# Changing a minibinder against an ArsC/Spx/MgsR family protein

The target is an ArsC/Spx/MgsR family protein from Lactococcus garvieae.

Target sequence: MINIYYRKNTSSSKKALDWFQAHSIFVDKHKMDQIPWDELIRLLSLTENGMSDILKRTSKVNRQTKKKIDYLMELSFNEAIYYMKSHTEILQDPIIIENQKYLVGYNKDEIRQFIPKDRLTWAGDARAIWQE

Starting binder sequence: MKKKKEKSKEEMEELAKELEKVMMDKPPLFGNLLAKIYYRIKEGEFKTLEEIEEALDREENSVKNKEQKEFVKSIKEIVKEFFEKN

The predicted pose of the binder on its target:
């Protein structure tokens, strides 16, 4: 099951939702503030660089959002998870998760990892190489 | 591969609970490192000390920060102690 946590009125979330619909791929839709506590930690376990991979880049956000991100980095891991759930505006959107696969933000190439295997072409699919 | 004593599902769940306590109290940078191995242990991927040590060696080598490397080493010691006690 593919879960997508989306933000209303953002280009990135709309592009991802439209992409899944256009490819007839079923997703379970949730708003960003509905991401479960344990799902968020599991997402972090899959990232290369942890929270920095799911947070908005501080160079691209307003001063208030940057302060929230800076504050979060002073907390314990447990407190930071709680803070992220209470202040999802500091996170990139959408967040897309299926088992060991994830995508944070919209990327036209990376979103293709969610195409069901029975629809992948036989010749030269290199997706397994990208997973290493 | 030299296989050591295997631990039961229940014993591995107890190890996961011990690691969870450590994970939750650390700053985000260190908590995330532990989360990577924590979920694999919790989901039953490993049964022996050697399997977990190999995974932790890979994680240690993948990080560049000296404090992160030392943290991974400390997790190895916690895991070793768990296997020696049980």
């Amino acid at each position: 099951m593919i879960n997508i946590y989306y933000r209303k009125n953002t280009s990135s979330s709309k592009k991802a939702l439209d992409w899944f619909q256009a490819h007839s791929i079923f997703v379970d839709k949730h708003k960003m503030d509905q991401i479960p506590w344990d799902e968020l930690i599991r997402l972090l376990s899959l990232t290369e660089n942890g929270m920095s991979d799911i947070l908005k880049r501080t160079s691209k956000v307003n001063r208030q959002t940057k302060k929230k991100i800076d504050y979060l980095m002073e907390l314990s891991f447990n407190e930071a998870i709680y803070y992220m759930k209470s202040h999802t505006e500091i996170l990139q959107d959408p967040i897309i998760i299926e088992n060991q696969k994830y995508l944070v933000g919209y990327n036209k190439d990376e979103i293709r990892q969610f195409i069901p295997k029975d629809r992948l072409t036989w010749a030269g699919d290199a997706r397994a190489i990208w997973q290493e | 591969m030299k296989k050591k004593k295997e631990k039961s599902k229940e014993e591995m769940e107890e190890l996961a609970k011990e690691l969870e306590k450590v994970m939750m109290d650390k700053p985000p940078l260190f908590g995330n490192l532990l989360a990577k191995i924590y979920y694999r242990i919790k989901e039953g991927e490993f049964k022996t000390l050697e399997e977990i040590e190999e995974a932790l060696d890979r994680e240690e080598n993948s990080v560049k920060n000296k404090e992160q490397k030392e943290f991974v080493k400390s997790i190895k010691e916690i895991v070793k102690e768990f296997f020696e006690k049980n």

All structures and binding outcomes here are computational predictions, not measurements.

1. Problem: True or false: changing the binder's aspartate 25 to threonine and lysine 26 to tryptophan alters predicted binding very little. Solution: False; predicted binding deteriorates sharply. In the starting design, these loop residues lie against the target, with Asp25 grazing target Ser76 and Lys26 making a backbone-to-backbone hydrogen bond with target Phe77. The mutant has no reliable bound arrangement. The new side chains may disturb the loop, but their effects cannot be separated. The starting design remains the current lead.

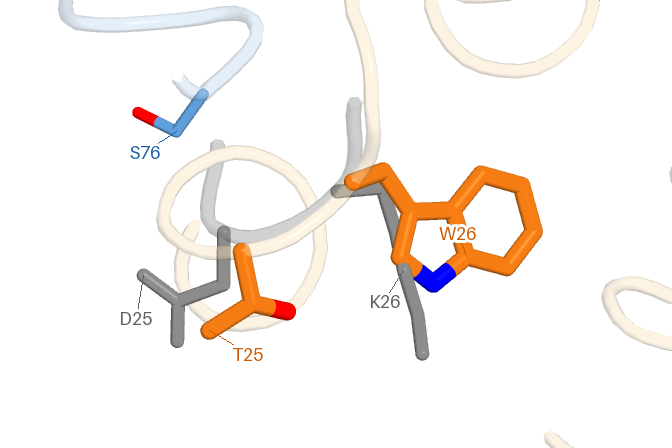
Lysine 26 to tryptophan and aspartate 25 to threonine near target Ser76, with old side chains gray, new ones orange and target residues blue. Dashes in these pictures mark polar contacts in a single prediction; the text goes by what most predictions agree on, which may be fewer bonds.

2. Problem: With proline 28 changed to tryptophan and asparagine 32 to leucine, is the binder predicted to be better, worse or the same? Solution: Far worse. Both positions lie in the binder's second helix, where Pro28 rests on target Met51 and Asn32 on target Leu44 and Gly50. The mutant cannot be placed on the target with confidence, so there are no new contacts to show which change is responsible. Neither is kept.

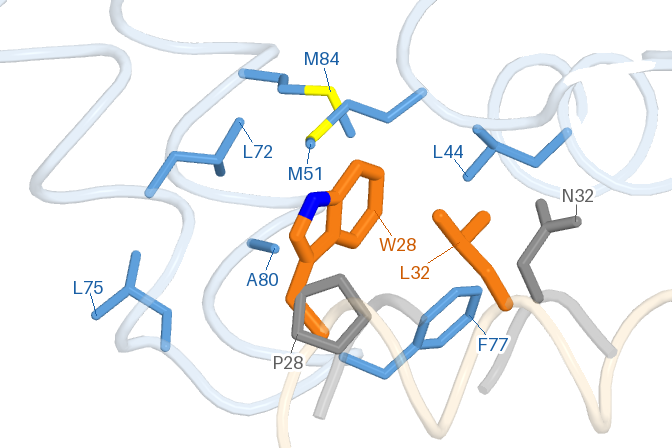
Proline 28 to tryptophan and asparagine 32 to leucine, with target residues including Leu44, Met51 and Phe77.

3. Problem: Does changing aspartate 25 to glutamate and proline 27 to phenylalanine give the target a stronger predicted partner? Solution: No, a much weaker one. In the binder's loop, Asp25 only brushes target Ser76, and Pro27 target Leu75 and Phe77, yet the mutant finds no convincing fit. Proline restricts the backbone, so it may help shape the loop despite touching little. The current lead stands.

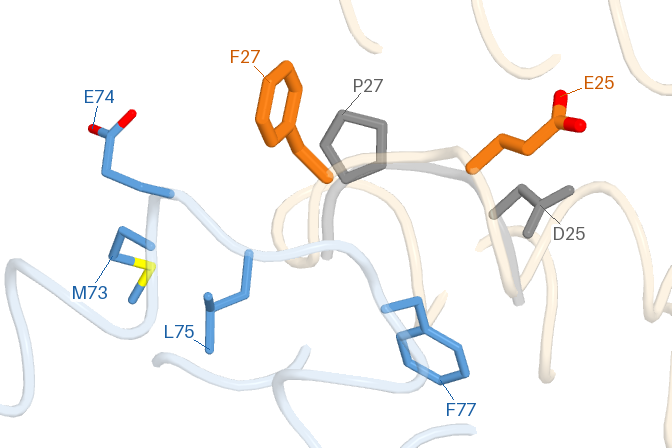
Proline 27 to phenylalanine and aspartate 25 to glutamate, with target Met73, Glu74, Leu75 and Phe77.

4. Problem: For predicted binding, is changing methionine 24 to leucine and alanine 35 to leucine an upgrade or a downgrade? Solution: Neither; a sideways move. In the binder's first helix, Leu24 keeps methionine's packing and backbone hydrogen bond with target Asn78 but loses target Trp37. In the second helix, Ala35 meets only target Ser45, while Leu35 also reaches target Ile41, Leu44 and Phe77. Gain and loss may cancel, and the changes are set aside.

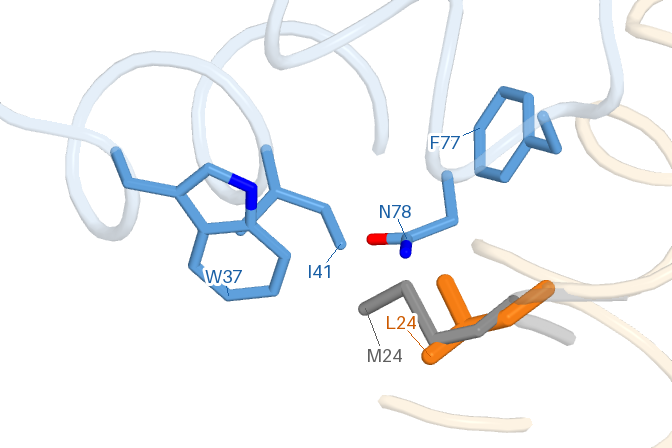
Methionine 24 to leucine, with target Trp37, Ile41, Phe77 and Asn78.

5. Problem: Does changing asparagine 32 to methionine improve recognition of the target? Solution: No, predicted recognition worsens. Binder Asn32 lies against target Leu44 and Gly50, whereas Met32 retains only the glycine contact. Hydrophobicity alone is apparently not enough here, and this long, flexible side chain may fit the surface poorly. Asparagine stays.

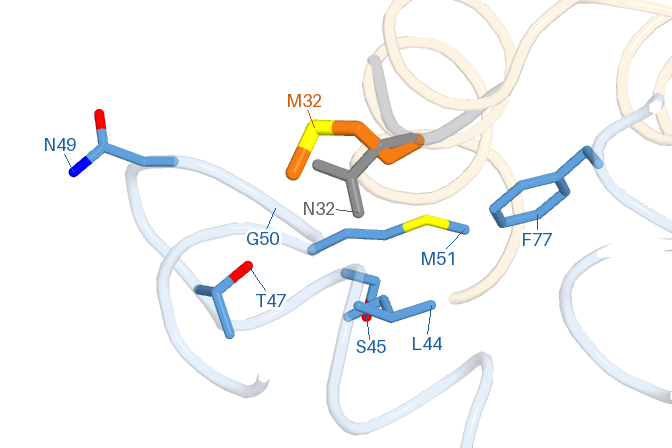
Asparagine 32 to methionine, with target residues including Leu44, Gly50 and Met51.

6. Problem: True or false: changing lysine 26 to phenylalanine and lysine 36 to glutamate makes little difference to modelled binding. Solution: False; it falls steeply. Binder Lys26 pairs its backbone with that of target Phe77, while Lys36, in the second helix, leans on target Ser45 and hydrogen-bonds to the backbone of target Thr47. No dependable complex emerges for the mutant. Glutamate cannot replace lysine as a side-chain hydrogen-bond donor, which may contribute. Both changes are dropped.

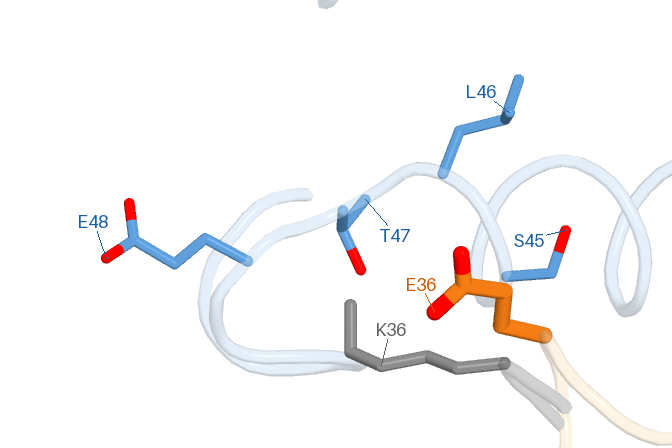
Lysine 36 to glutamate, with target Ser45, Leu46, Thr47 and Glu48.

7. Problem: With glutamate 20 changed to tyrosine and valine 22 to isoleucine, is predicted binding better, worse or the same? Solution: Far better. Neither original residue, both in the binder's first helix, makes lasting contact with the target. Tyr20 now hydrogen-bonds to target Trp37, while Ile22 stays out of the interface. Binder Met24 also gains target Ile41 and Phe77, and binder Tyr39 gains target Ser45. Tyrosine is the likelier contributor, though this pair does not isolate it. The mutant becomes the current lead, carrying both changes forward.

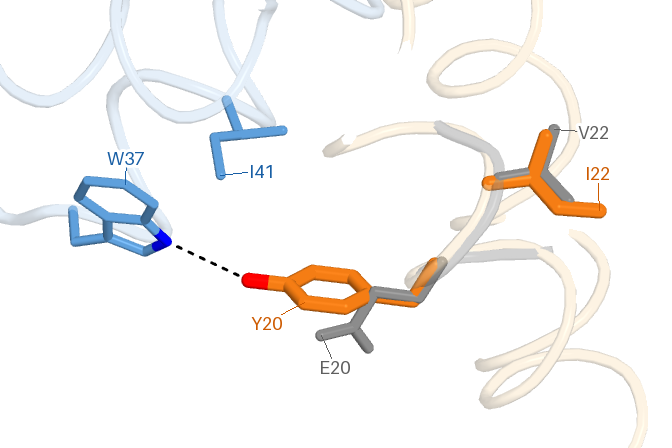
Glutamate 20 to tyrosine and valine 22 to isoleucine, with target Trp37 and Ile41.

8. Problem: Is the target expected to gain a stronger partner from changing lysine 26 to alanine and glutamate 43 to lysine? Solution: No, a far weaker one. Binder Ala26 preserves the backbone bond to target Phe77. In the second helix, however, Glu43 forms a salt bridge with target Arg42, and Lys43 merely skims target Gln100. Binder Pro28 gains packing, but Met24 loses target Ile41 and Asn32 loses target Leu44. Reversing the charge beside an arginine is a plausible cause, although the alanine may share the blame. Neither change is kept.

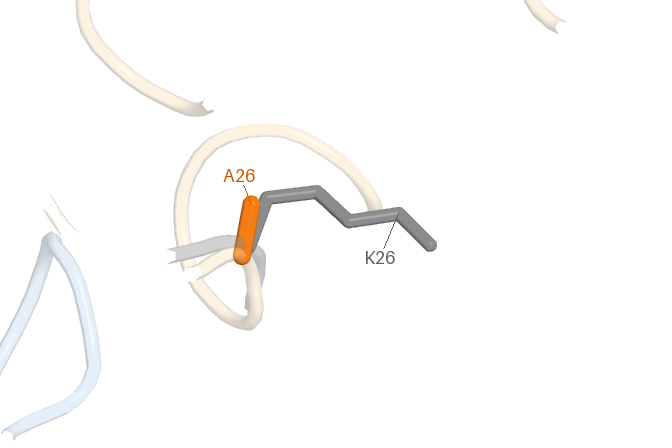
Lysine 26 to alanine, with no target residue near enough to be drawn.

9. Problem: Is tyrosine 39 to arginine an upgrade or a downgrade in computed binding? Solution: Neither; it comes out about level. Tyr39, in the binder's second helix, hydrogen-bonds to the backbone of target Asp38 and covers target Ile41, Arg42 and Ser45. Arg39 instead hydrogen-bonds to target Ser45 and lies along it and Leu46. These contacts may offset the losses, which include binder Lys36's bond to target Thr47. The current lead is unchanged.

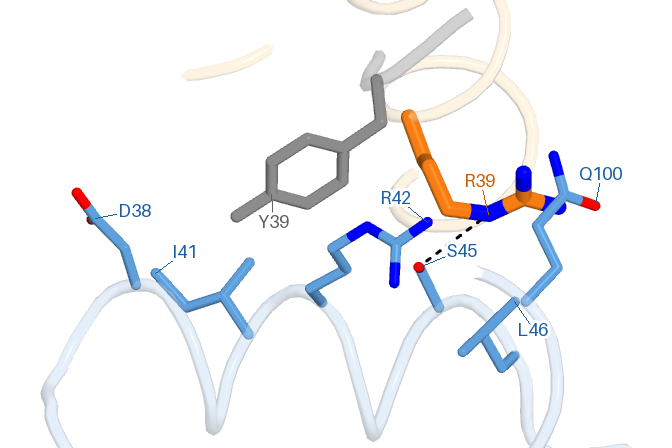
Tyrosine 39 to arginine, with target residues including Asp38, Arg42, Ser45 and Leu46.

10. Problem: Does tyrosine 39 to leucine confer improved recognition? Solution: No; predicted recognition is essentially unaffected. Binder Leu39 still sits against target Ile41 and Arg42, but gives up target Ser45 and the hydrogen bond to target Asp38. That bond appears dispensable, with an aliphatic side chain serving about as well as the ring. The change is not adopted.

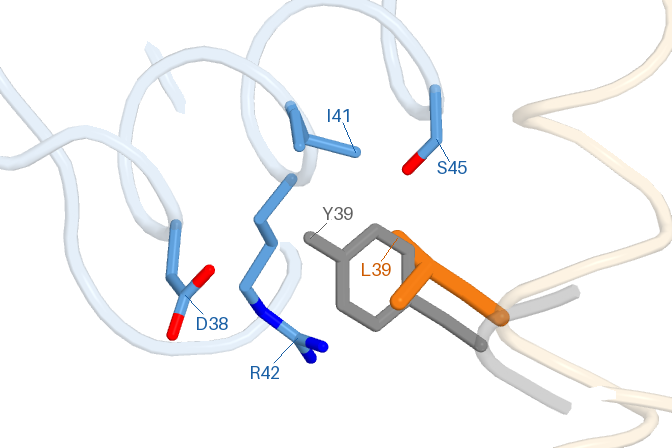
Tyrosine 39 to leucine, with target Asp38, Ile41, Arg42 and Ser45.

11. Problem: True or false: changing methionine 24 to leucine and tyrosine 39 to isoleucine alters predicted binding very little. Solution: True. Binder Ile39 maintains the packing against target Ile41, Arg42 and Ser45. Binder Leu24 holds on to target Asn78, backbone bond included, but lacks methionine's reach to target Trp37, Ile41 and Phe77. The contacts do not explain why this loss costs so little. The current lead stays.

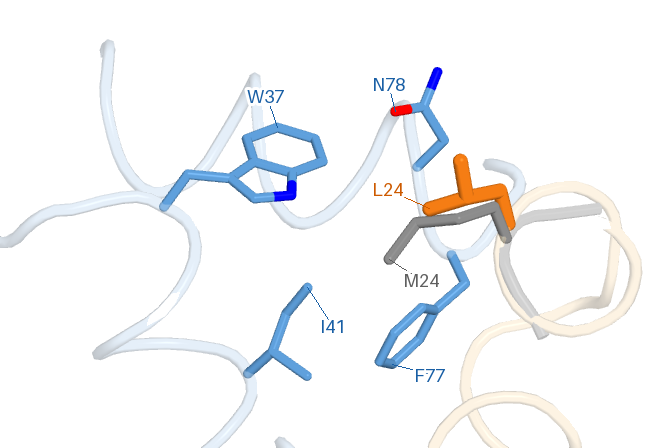
Methionine 24 to leucine, beside target Trp37, Ile41, Phe77 and Asn78.

12. Problem: With methionine 12 changed to lysine and methionine 24 to leucine, is modelled binding better, worse or the same? Solution: Worse. Binder position 12, in the first helix, has no stable target contact with either residue. Leu24 again keeps target Asn78 while losing target Trp37, Ile41 and Phe77. Lost packing may matter, but Leu24 also appears in mutants that break even, so an indirect effect of Lys12 is possible too. Both changes are discarded.

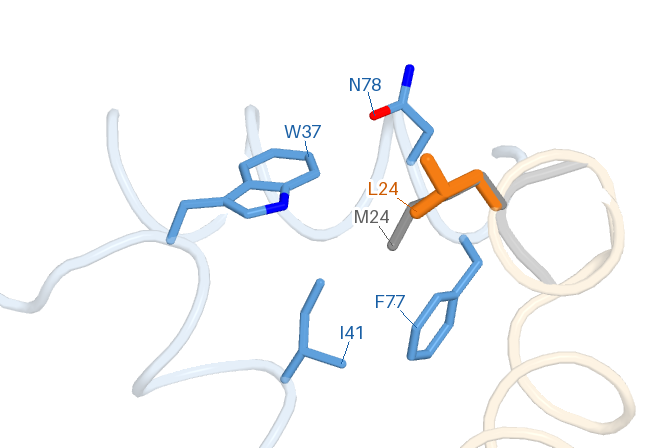
Methionine 24 to leucine, shown with target Trp37, Ile41, Phe77 and Asn78.

13. Problem: Does tyrosine 20 to isoleucine give the target a stronger partner than the current lead? Solution: No, the prediction is for a much weaker one. Binder Ile20 cannot make tyrosine's hydrogen bond to target Trp37 and finds no steady contact in its place. Binder Met24 also loses target Trp37, Asn32 loses target Leu44, and Lys36 stops packing against target Ser45. This single change shows that position 20 matters, perhaps because reaching the tryptophan helps seat the wider interface. Tyr20 stays.

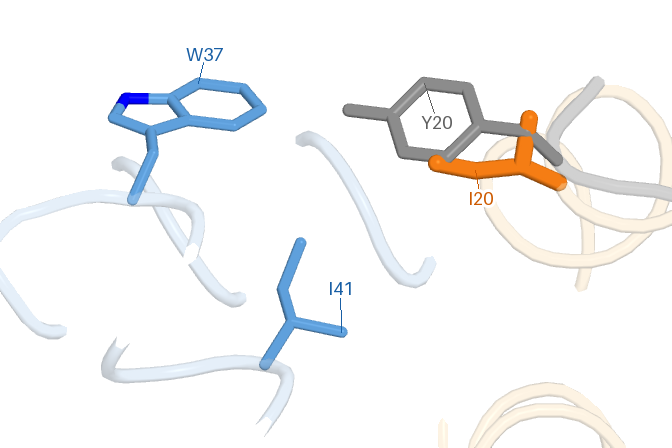
Tyrosine 20 to isoleucine, with target Trp37 and Ile41.

14. Problem: For expected binding, is changing asparagine 32 to aspartate and lysine 36 to leucine an upgrade or a downgrade? Solution: A large downgrade. In the current lead, Asn32 hydrogen-bonds to the target backbone at Leu44, and Lys36 does so at Ser45 and Thr47. Asp32 turns to target Gly50 and Met51, bonding to the latter's backbone, while Leu36 hardly reaches target Ser45. The binder shifts, and its Glu43 loses the salt bridge with target Arg42. Removing side-chain donors that face the target backbone may be what unseats it. Neither change is kept.

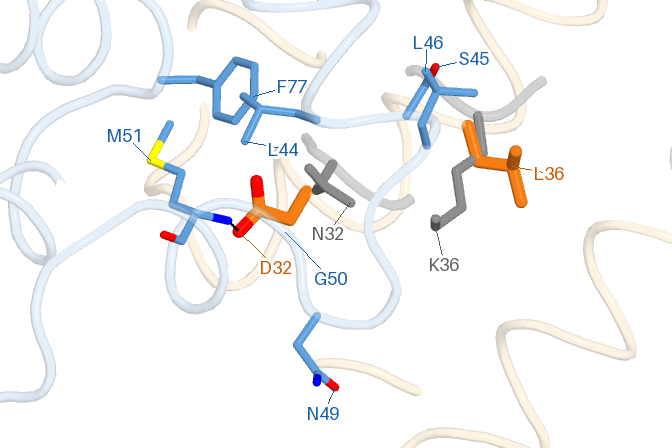
Asparagine 32 to aspartate and lysine 36 to leucine, with target residues including Leu44, Ser45, Gly50 and Met51.

15. Problem: Does changing proline 27 to tryptophan and lysine 36 to histidine improve recognition? Solution: No, predicted recognition worsens greatly. Binder Pro27 lightly touches target Leu75, Ser76 and Phe77, and binder Lys36 bonds to the target backbone. How the mutant would sit is uncertain. Histidine may be too short for those bonds, or tryptophan may distort the loop. The current lead holds.

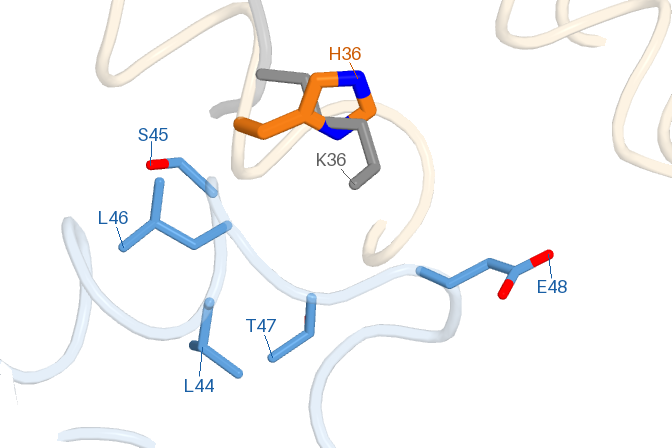
Lysine 36 to histidine, with target residues including Ser45 and Thr47.

16. Problem: True or false: asparagine 32 to valine leaves computed binding much as it is. Solution: False; it improves. Binder Val32 gives up asparagine's hydrogen bond to target Leu44 and its contact with target Gly50, and nestles against target Leu44, Met51 and Phe77. Binder Pro28 also gains target Phe77. A compact, branched side chain seems to fit this hydrophobic patch in a way methionine does not. This mutant becomes the current lead.

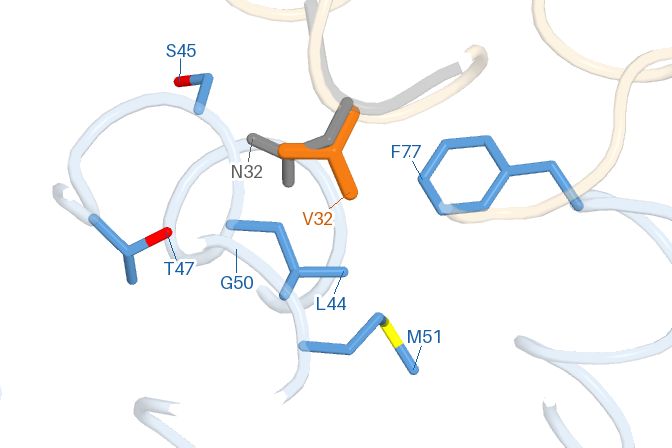
Asparagine 32 to valine, with target residues including Leu44, Met51 and Phe77.

17. Problem: With tyrosine 20 changed to methionine and valine 32 to tryptophan, is predicted binding better, worse or the same? Solution: About the same. Binder Met20 replaces the hydrogen bond to target Trp37 with a glancing touch. Binder Trp32 keeps target Phe77 but trades target Leu44 and Met51 for Glu48, Asn49 and Gly50. The broad ring may compensate for a loss at position 20, or each change may simply be tolerated. Neither is carried forward.

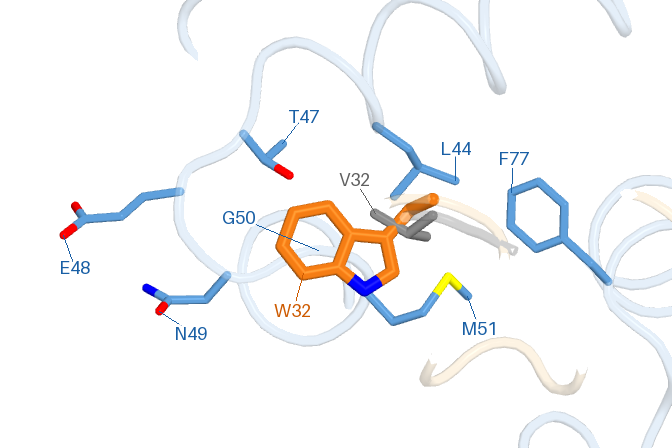
Valine 32 to tryptophan, with target residues including Glu48, Asn49, Gly50 and Phe77.

18. Problem: Does changing tyrosine 39 to valine and phenylalanine 46 to leucine give the target a stronger predicted partner? Solution: Yes, a stronger one. Binder Val39 stays against target Arg42 and Ser45, but loses target Ile41 and the packing and hydrogen bonding with target Asp38. Binder Ala35 also loses target Ser45. Position 46, in a binder loop, makes no persistent target contact before or after. The contacts do not account for the gain, and neither change can be credited alone. Both are kept.

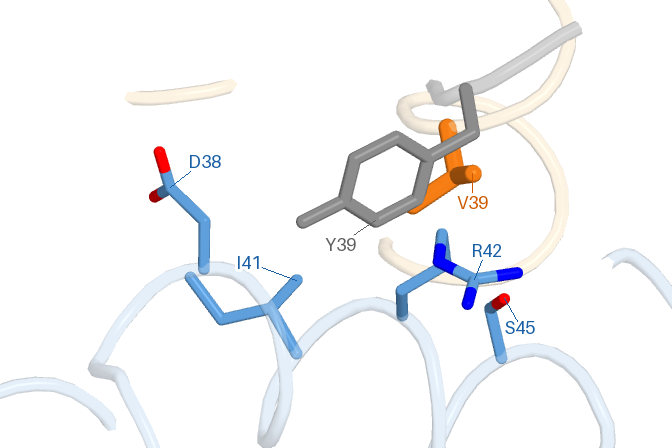
Tyrosine 39 to valine, with target Asp38, Ile41, Arg42 and Ser45.

The best design overall is mutant 18, which is predicted to bind far better than the start and has a confidently modelled interface. It carries glutamate 20 to tyrosine, valine 22 to isoleucine, asparagine 32 to valine, tyrosine 39 to valine and phenylalanine 46 to leucine.

Final binder sequence: MKKKKEKSKEEMEELAKELYKIMMDKPPLFGVLLAKIYVRIKEGELKTLEEIEEALDREENSVKNKEQKEFVKSIKEIVKEFFEKN

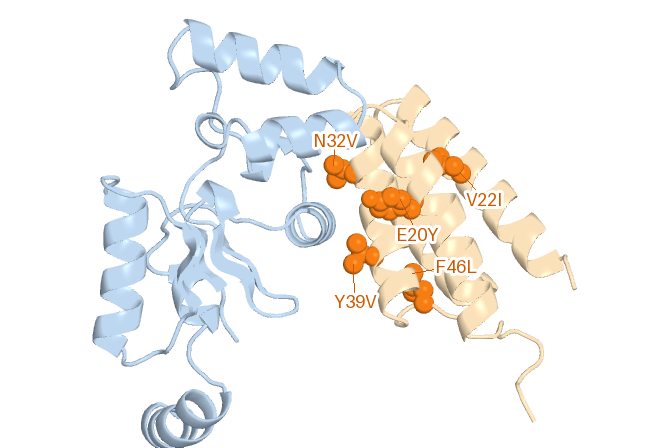
The whole final complex, with the target pale blue, the binder pale orange and the side chains that differ from the start as orange spheres.

What does this target want from a binder? The predictions favor hydrophobic packing around target Phe77, supplied by binder Met23, Met24, Pro28 and Val32, with backbone hydrogen bonds from binder Met24 and Lys26. Methionine at 24 also reaches target Trp37, Ile41 and Ile81; leucine covers less, though it is sometimes tolerated. At binder position 32, compact valine is favored over asparagine, and asparagine over methionine, while tryptophan breaks even with valine when paired with Met20.

Around that core, the predictions favor a binder tyrosine at 20 to hydrogen-bond with target Trp37, and a lysine at 36 to reach the target backbone at Thr47. Binder position 39 accepts aromatic, aliphatic and positively charged side chains, with valine doing best in company with binder Leu46.

The clearest things to avoid in the binder are isoleucine at 20 and methionine at 32, each of which weakens predicted binding by itself. The predictions also discourage bulky aromatics at binder positions 26 to 28, replacing Lys36 and reversing the charge of Glu43, although these cautions rest on paired changes.